# Tuning a minibinder against a mycobacterial antitoxin domain protein

The target is an antitoxin Xre/MbcA/ParS toxin-binding domain-containing protein from Mycobacteriaceae.

Target sequence: MLGSFDEAVGPFYDADGVARRMRLTTQTVRRRAQSHRLLACPTAEGRLVFPVFQFNPDGTAVAGLEHVLTALASGTQDRWQVALWLSTPNDQFNGRTPCDALKAGASVAVQSVAEQTADRWRH

Starting binder: SSKSLSDYMIERMVRLNPHLRRFMEEHGITIEDVRASNRSPEARRKRAILLAYLQGEDPGRVKALLDN

Computed backbone of the complex, before any changes:
């Protein structure tokens, strides 16, 4: 059982860290977060942090992430809830996290489960 | 005051999500039940039900399994 929620979702980059890793401006990084291309979570102080789990070693976002973020957005406006879902071991993925399943190439399956998940969050 | 990120995440989810609030009310789950420091068997059961909701599983099926 998950002991604390923050252990599942961290560590994080700030927007500058993401910008350096992806070779983008910080403005573009924030724009991608707004358009569901990146996952950004607001701290209590209002700053955006970006879970590291969403990035490949080469600095790109994990393939299929945009479609999963779009699906989950229909069930919640809270990006921490989305981050928790992506980073928590899930029996529907044989105990892997949904993000690890994305990295393994199962993007269609993860998107389908994300759509079902968002539907259940609404009911 | 200084809150853990975990407490902040829980409180934010509860504040921003009326479906989550309704679900918690329906199952008698409080924020105190979901704090990791609450180690009672009943709190652990309630956290499992909440986690099922957050993972997109059928909470009724999970509740039935925990009730035997």
């Amino acid at each position: 059982m998950l002991g604390s929620f923050d252990e599942a979702v961290g560590p994080f980059y700030d927007a500058d860290g993401v910008a350096r890793r992806m070779r983008l401006t910080t403005q573009t990084v924030r724009r991608r977060a707004q358009s569901h291309r990146l996952l950004a979570c607001p701290t209590a102080e209002g700053r955006l942090v970006f879970p590291v789990f969403q990035f490949n070693p080469d600095g790109t976002a994990v393939a299929g992430l945009e479609h999963v973020l779009t699906a989950l957005a229909s069930g919640t406006q809270d990006r921490w809830q989305v981050a928790l879902w992506l980073s928590t071991p899930n029996d529907q993925f044989n105990g892997r996290t949904p993000c690890d399943a994305l990295k393994a190439g199962a993007s269609v399956a993860v998107q389908s489960v994300a759509e079902q998940t968002a539907d259940r969050w609404r009911h | 005051s200084s809150k853990s990120l975990s407490d902040y995440m829980i409180e934010r989810m509860v504040r921003l999500n009326p479906h989550l609030r309704r679900f918690m009310e329906e199952h008698g789950i409080t924020i105190e039940d979901v704090r990791a420091s609450n180690r009672s068997p009943e709190a652990r059961r309630k956290r499992a039900i909440l986690l099922a909701y957050l993972q997109g599983e059928d909470p009724g099926r999970v509740k039935a399994l925990l009730d035997n």

Every structure and every effect on binding here is a computational prediction, not a measurement.

## The binder's helices around target Gln81 and Trp121

Design 1. Binder Ile10 and Met13 rest against target Phe5, and Met13 also meets target Gln81. Are Ile10 to Val and Met13 to His together a help, a hindrance, or neither?

Result: A large predicted hindrance, so the starting binder remains the current lead. No reliable bound arrangement emerges. Both replacements reduce hydrophobic surface, which may leave target Phe5 poorly covered.

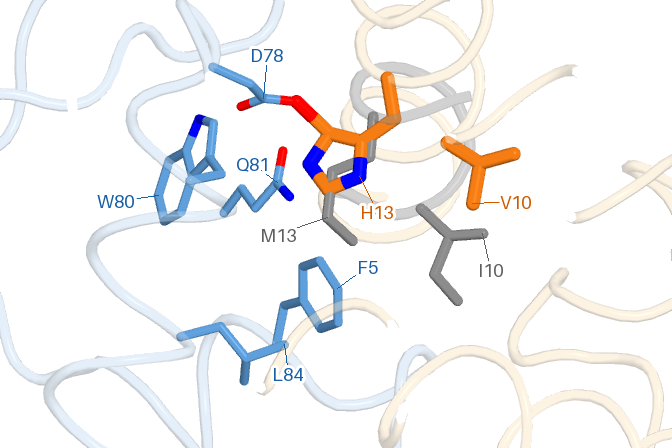
Met13 to His and Ile10 to Val near target Phe5 and Gln81, with old side chains gray, new ones orange and target residues blue. Each close-up shows one of several predicted models, with close polar atoms joined by dashes; the text goes by what most predictions agree on, which may be fewer bonds.

Design 2. Binder Arg12 forms a salt bridge with target Asp78. Binder Leu54 touches target Gln81, and its backbone hydrogen-bonds to target Trp121. Would Arg12 to Tyr with Leu54 to Tyr change binding?

Result: Yes, predicted binding is far weaker, and the binder cannot be placed with confidence. Lost charge, added bulk or both could be responsible.

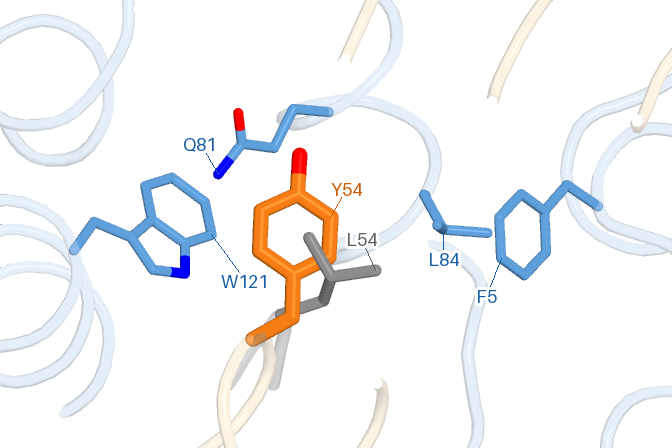
Leu54 to Tyr, overlaid on the earlier pose, near target Gln81, Leu84 and Trp121.

Design 3. Binder Ser37, in helix 3, has no lasting target contact. If the current lead acquires Ser37 to Ala, which way does binding move?

Result: Upward, by prediction, and this becomes the current lead. Ala37 also lacks a lasting contact, though the backbone of binder Gln55 gains a hydrogen bond to target Asn90. Local contacts do not explain the gain; alanine may stabilize the helix.

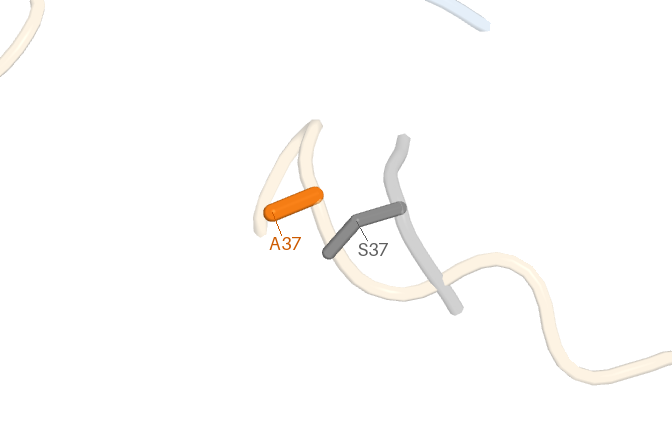
Ser37 to Ala, with no target residue near enough to draw.

Design 4. Binder His19 lies against target Arg122 and hydrogen-bonds to its backbone, while binder Leu54 meets target Gln81 and Trp121. What is the verdict on His19 to Phe with Leu54 to Gln?

Result: A large computed hindrance. Phe19 touches target Arg120 instead. Gln54 keeps the bond to target Trp121, bonds to the Gln81 backbone and contacts Leu84. Phenylalanine's inability to replace histidine's hydrogen bond may contribute, but neither replacement is isolated.

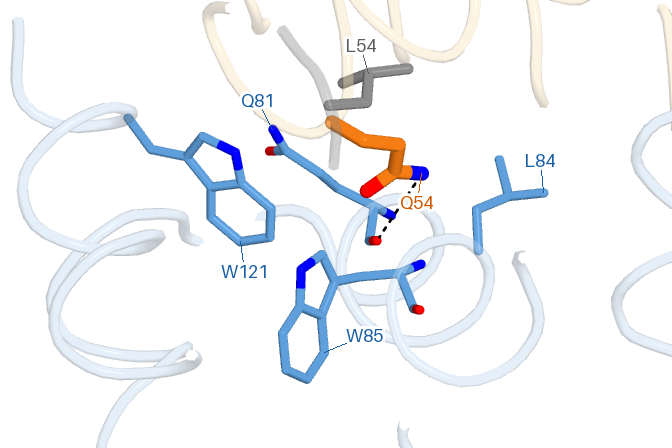
Leu54 to Gln among target Gln81, Leu84, Trp85 and Trp121.

Design 5. Binder Arg12 pairs with target Asp78, and binder His19 with target Arg122. Would Arg12 to Asn with His19 to Gln bind any differently?

Result: Yes, more weakly in the prediction. Asn12 only grazes target Asp78, Gln19 shifts to target His123, and binder Tyr8 loses its hydrogen bonds to the target backbone. The missing salt bridge is a plausible cause.

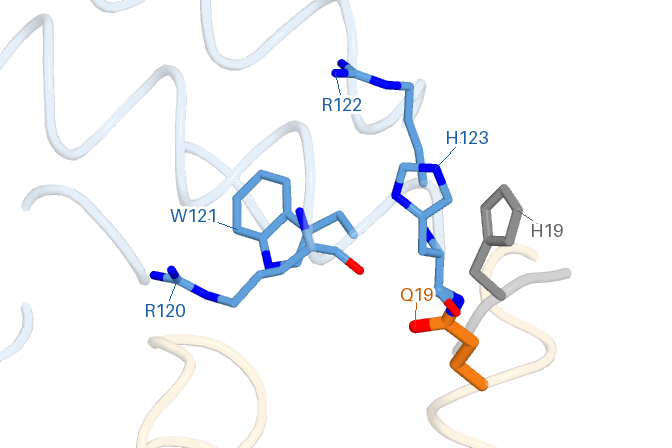
His19 to Gln beside target Arg122 and His123.

## Helix 1 and the adjoining loop

Design 6. Binder Leu5 nestles against target Asp6, Phe12 and Trp80, and binder Asn17 hydrogen-bonds to target Gln81. Where do Leu5 to Ala and Asn17 to Phe take binding?

Result: Far downward, by prediction, with no dependable pose. Alanine may be too short to reach the aromatic rings, and phenylalanine cannot supply asparagine's hydrogen bond.

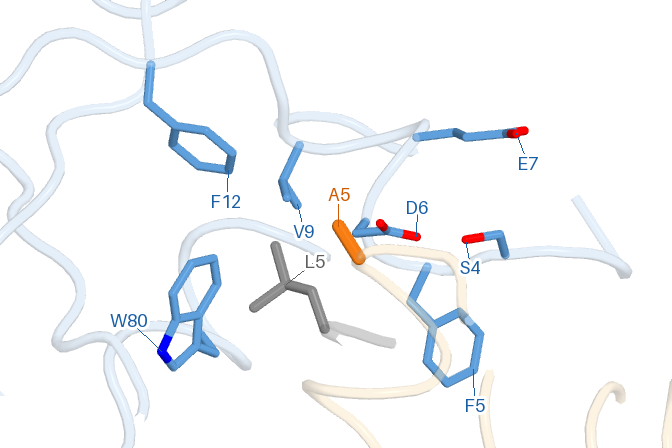
Leu5 to Ala, overlaid on the earlier pose, near target Asp6, Phe12 and Trp80.

Design 7. Binder Leu5 offers a nonpolar surface to target Phe12 and Trp80. Does Leu5 to Gln alone help, hinder, or do neither?

Result: It greatly hinders predicted binding. Gln5 merely brushes target Asp6 and Trp80, and binder Ser6 loses its bond to the target Phe5 backbone. A polar amide seems ill suited to this aromatic patch.

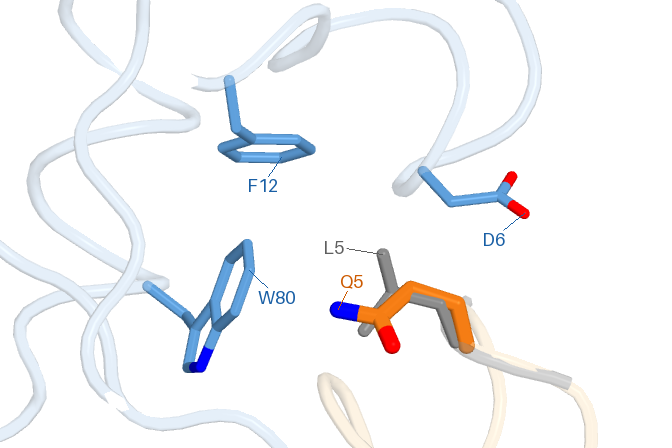
Leu5 to Gln beside target Asp6, Phe12 and Trp80.

Design 8. Binder Asn17 bonds from the loop to target Gln81, while binder Ala36, in helix 3, has no stable contact. Would Asn17 to Leu with Ala36 to Ser alter binding?

Result: Yes, modelled binding weakens. Leu17 skims target Thr76 and Gln81, and Ser36 skims target Gly3 and Ser4. Hydrogen bonds lost at binder position 17 and Tyr8 may outweigh new packing against target Leu84.

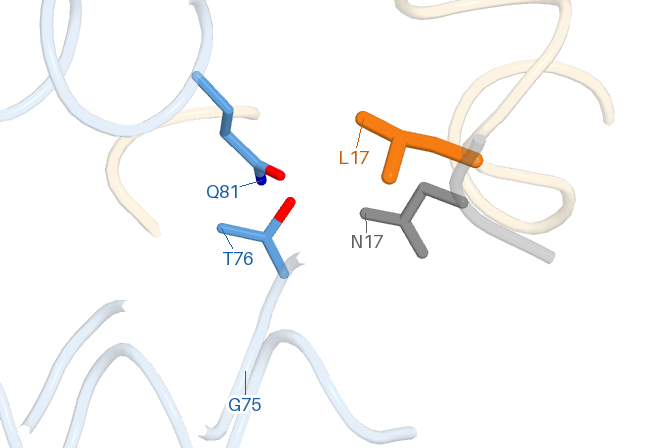
Asn17 to Leu near target Thr76 and Gln81.

## Target Asp78 and Arg120

Design 9. Binder Leu54, in helix 4, contacts target Gln81 and Trp121, and binder Asp58 grazes target Arg120. Which way does binding go with Leu54 to Tyr and Asp58 to Thr?

Result: Sharply downward, as computed. Tyr54 adds hydrogen bonds to target Asp78 and Gln81, while Thr58 stays peripheral. However, binder Arg12 and Leu16 stop packing against target Asp78, and binder Met13 leaves target Gln81. The larger ring probably displaces useful neighbors.

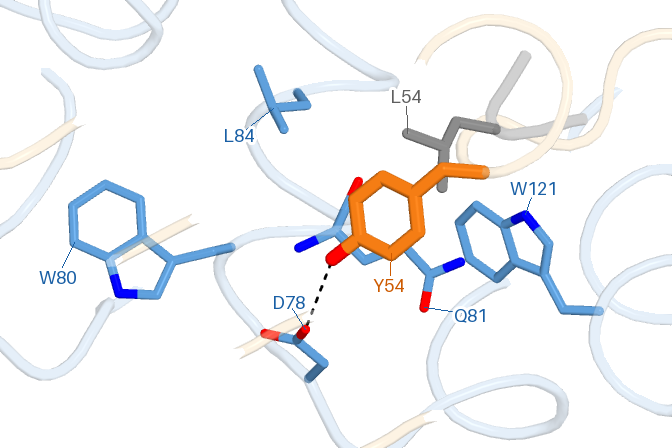
Leu54 to Tyr among target Asp78, Gln81, Leu84 and Trp121.

Design 10. Binder Arg12 holds the salt bridge to target Asp78, whereas binder Asp58 hardly reaches target Arg120. Are Arg12 to Gln and Asp58 to Asn a help, a hindrance, or neither?

Result: A large predicted hindrance. Gln12 makes only glancing contact with target Asp78, as Asn58 does with target Arg120. The lost positive charge is again a likely cause, though not isolated.

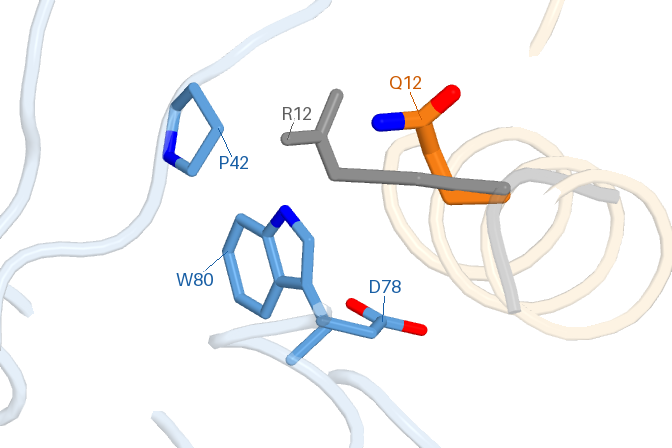
Arg12 to Gln near target Pro42, Asp78 and Trp80.

## The two ends of helix 1

Design 11. Binder Leu5 sits against target Asp6, Phe12 and Trp80, and binder Ser6 bonds to the target Phe5 backbone. Would Leu5 to Ile with Ser6 to Arg make a difference?

Result: Yes, weaker binding is expected. Ile5 retains only target Asp6. Arg6 bonds to the target Leu2 backbone and lies on target Phe5 and Asp6, while binder Met9 loses Phe5. Leucine's shape may matter, or arginine may crowd Met9.

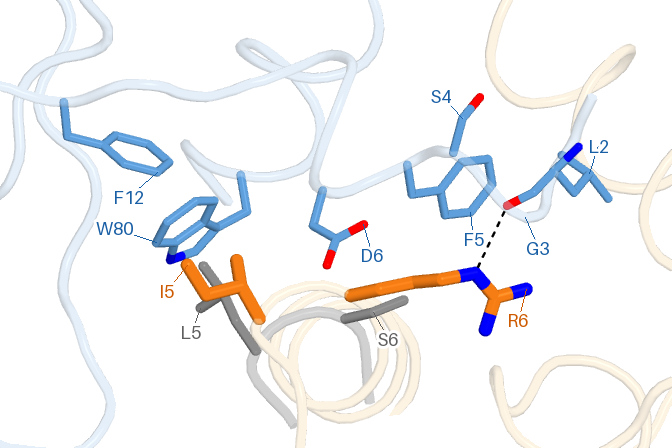
Ser6 to Arg and Leu5 to Ile near target Leu2, Phe5, Asp6, Phe12 and Trp80.

Design 12. Binder Leu5 spans target Asp6, Phe12 and Trp80. In which direction does Leu5 to Asn move binding?

Result: Downward, by prediction. Asn5 hydrogen-bonds to target Asp6 but gives up both aromatic rings. The new bond apparently cannot repay the lost hydrophobic packing.

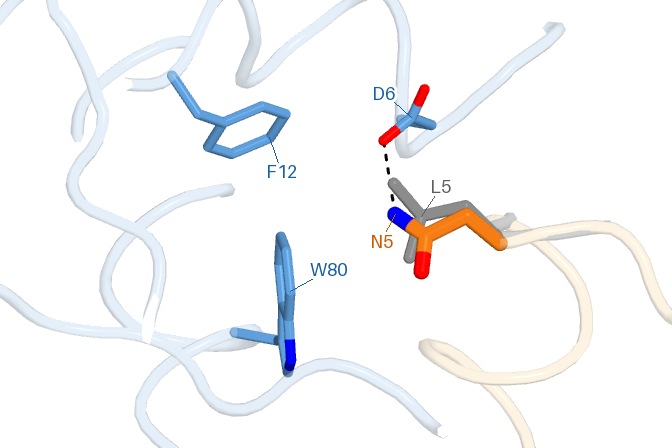
Leu5 to Asn beside target Asp6, Phe12 and Trp80.

Design 13. Binder Leu16 leans on target Asp78. What is the verdict on Leu16 to Phe?

Result: A predicted hindrance. Phe16 keeps no consistent target contact, suggesting that the rigid ring does not fit where leucine does.

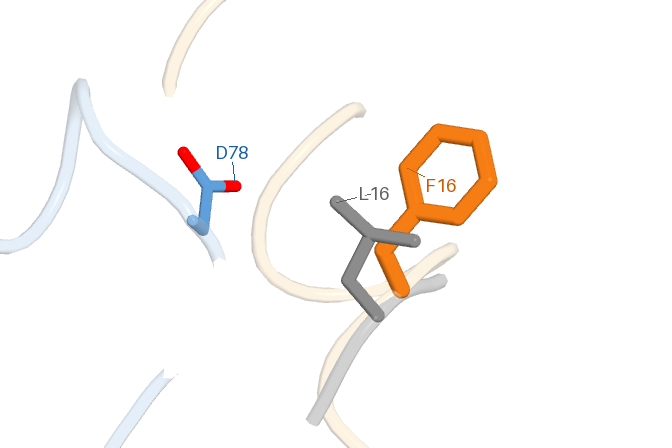
Leu16 to Phe near target Asp78.

## The target's C-terminal region and the loop around Asp91

Design 14. Binder His19 engages target Arg122, and in the current lead binder Leu51 touches target Met1. Would His19 to Asn with Leu51 to Met bind any differently?

Result: Yes, more strongly by prediction, and both replacements join Ala37 in the current lead. Asn19 bonds to the backbones of target Trp121 and Arg122 and touches His123. Met51 meets target Phe5 and Leu84. A short amide may suit the exposed backbone, and flexible methionine the hydrophobic patch; the credit cannot be divided.

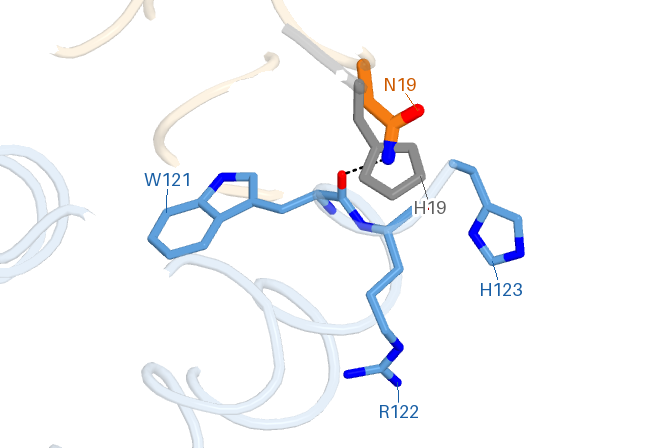
His19 to Asn beside target Trp121, Arg122 and His123.

Design 15. Binder Arg12 pairs with target Asp78, and binder Met51 covers target Phe5 and Leu84. Where do Arg12 to Gln and Met51 to Arg take binding?

Result: Far downward, as modelled. Gln12 trades the salt bridge for contact with target Trp80. Arg51 turns to target Met1 and the Pro89 backbone, and binder Ile10 loses target Phe5. Both the missing charge pair and the disturbed packing probably cost something.

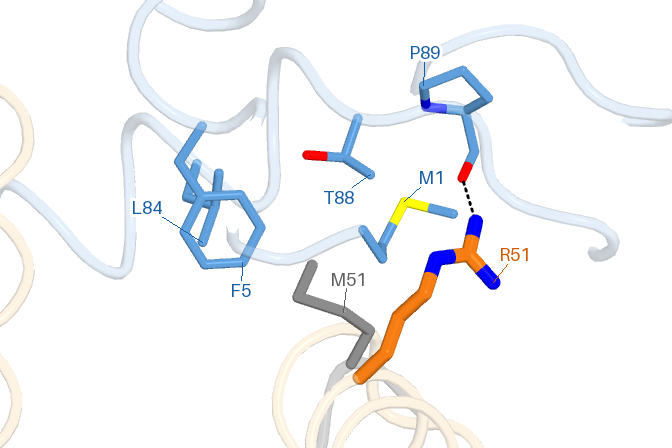
Met51 to Arg among target Met1, Phe5, Leu84 and Pro89.

Design 16. Binder His27, in helix 2, has no persistent contact, and binder loop residue Glu57 brushes target Gln92 and Arg120. Do His27 to Phe and Glu57 to Arg help, hinder, or do neither?

Result: They help predicted binding, and both enter the current lead. Arg57 rests on target Gln92, and its backbone bonds to target Arg120. Glu57 lies near target Asp91 in the starting design, so relief of charge repulsion is plausible. Phe27 still lacks a persistent contact but could act through the binder's fold.

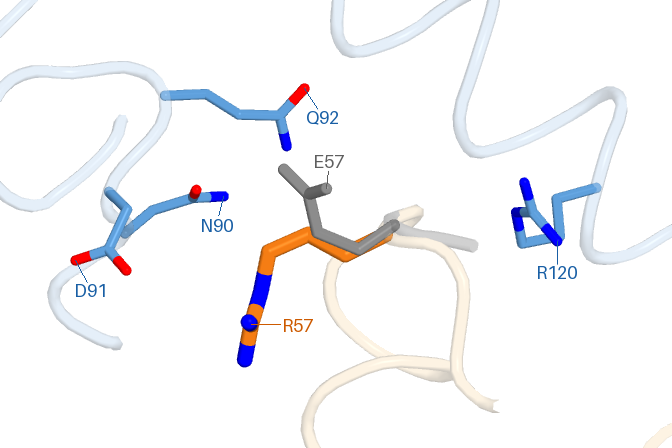
Glu57 to Arg near target Asp91, Gln92 and Arg120.

Design 17. Binder Arg57 contacts target Gln92 and Arg120. Would Arg57 to Lys change binding?

Result: No, predicted binding is essentially the same, and the current lead keeps Arg57. Lys57 retains the backbone bond to target Arg120 and forms a salt bridge with target Asp91. Either positive side chain seems acceptable.

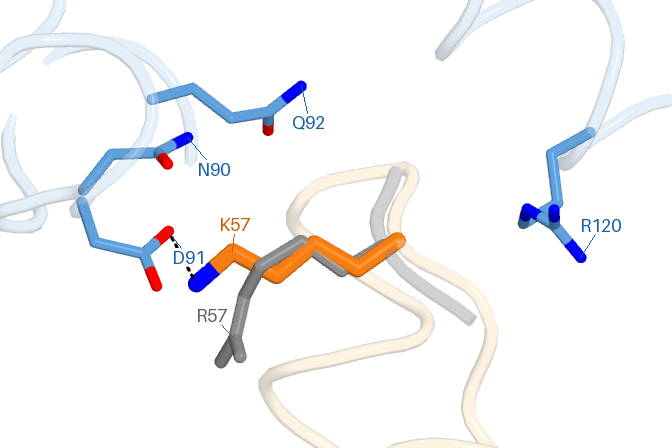
Arg57 to Lys near target Asp91, Gln92 and Arg120.

## The whole interface

Design 16 is the best overall, with a confidently modelled interface and far better predicted binding than the start. It carries Ser37 to Ala, His19 to Asn, Leu51 to Met, His27 to Phe and Glu57 to Arg.

Final binder: SSKSLSDYMIERMVRLNPNLRRFMEEFGITIEDVRAANRSPEARRKRAILMAYLQGRDPGRVKALLDN

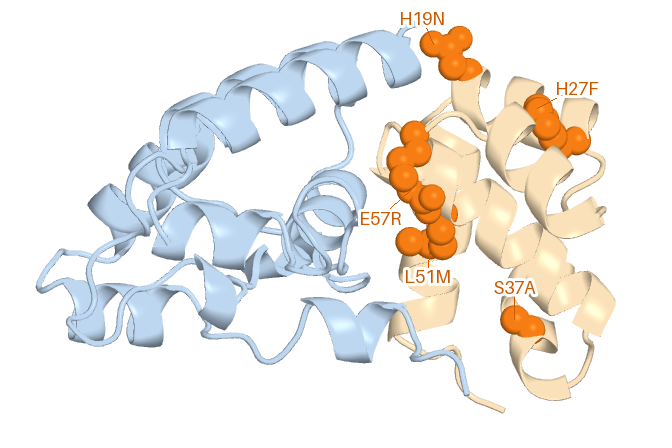
The final complex, with the target pale blue, the binder pale orange and side chains that differ from the start as orange spheres.

The predictions favor preserving the binder's helix 1: Leu5 against target Phe12 and Trp80, and Leu16 and positively charged Arg12 at target Asp78. Binder Tyr8, Met9, Ile10 and Met13 supply further packing, while Ser6 and Asn17 supply hydrogen bonds.

Elsewhere in the binder, they favor a short amide at 19 for the target's C-terminal backbone, alanine at 37, a flexible hydrophobic residue at 51, leucine at 54, and a positive residue at 57, here accompanied by Phe27. Many of these preferences rest on paired replacements and remain tentative.

They disfavor polar residues at binder position 5, neutral ones at 12, hydrophobic ones at 17, and aromatic rings at 16 or 54, where even added contacts can come at the expense of existing ones.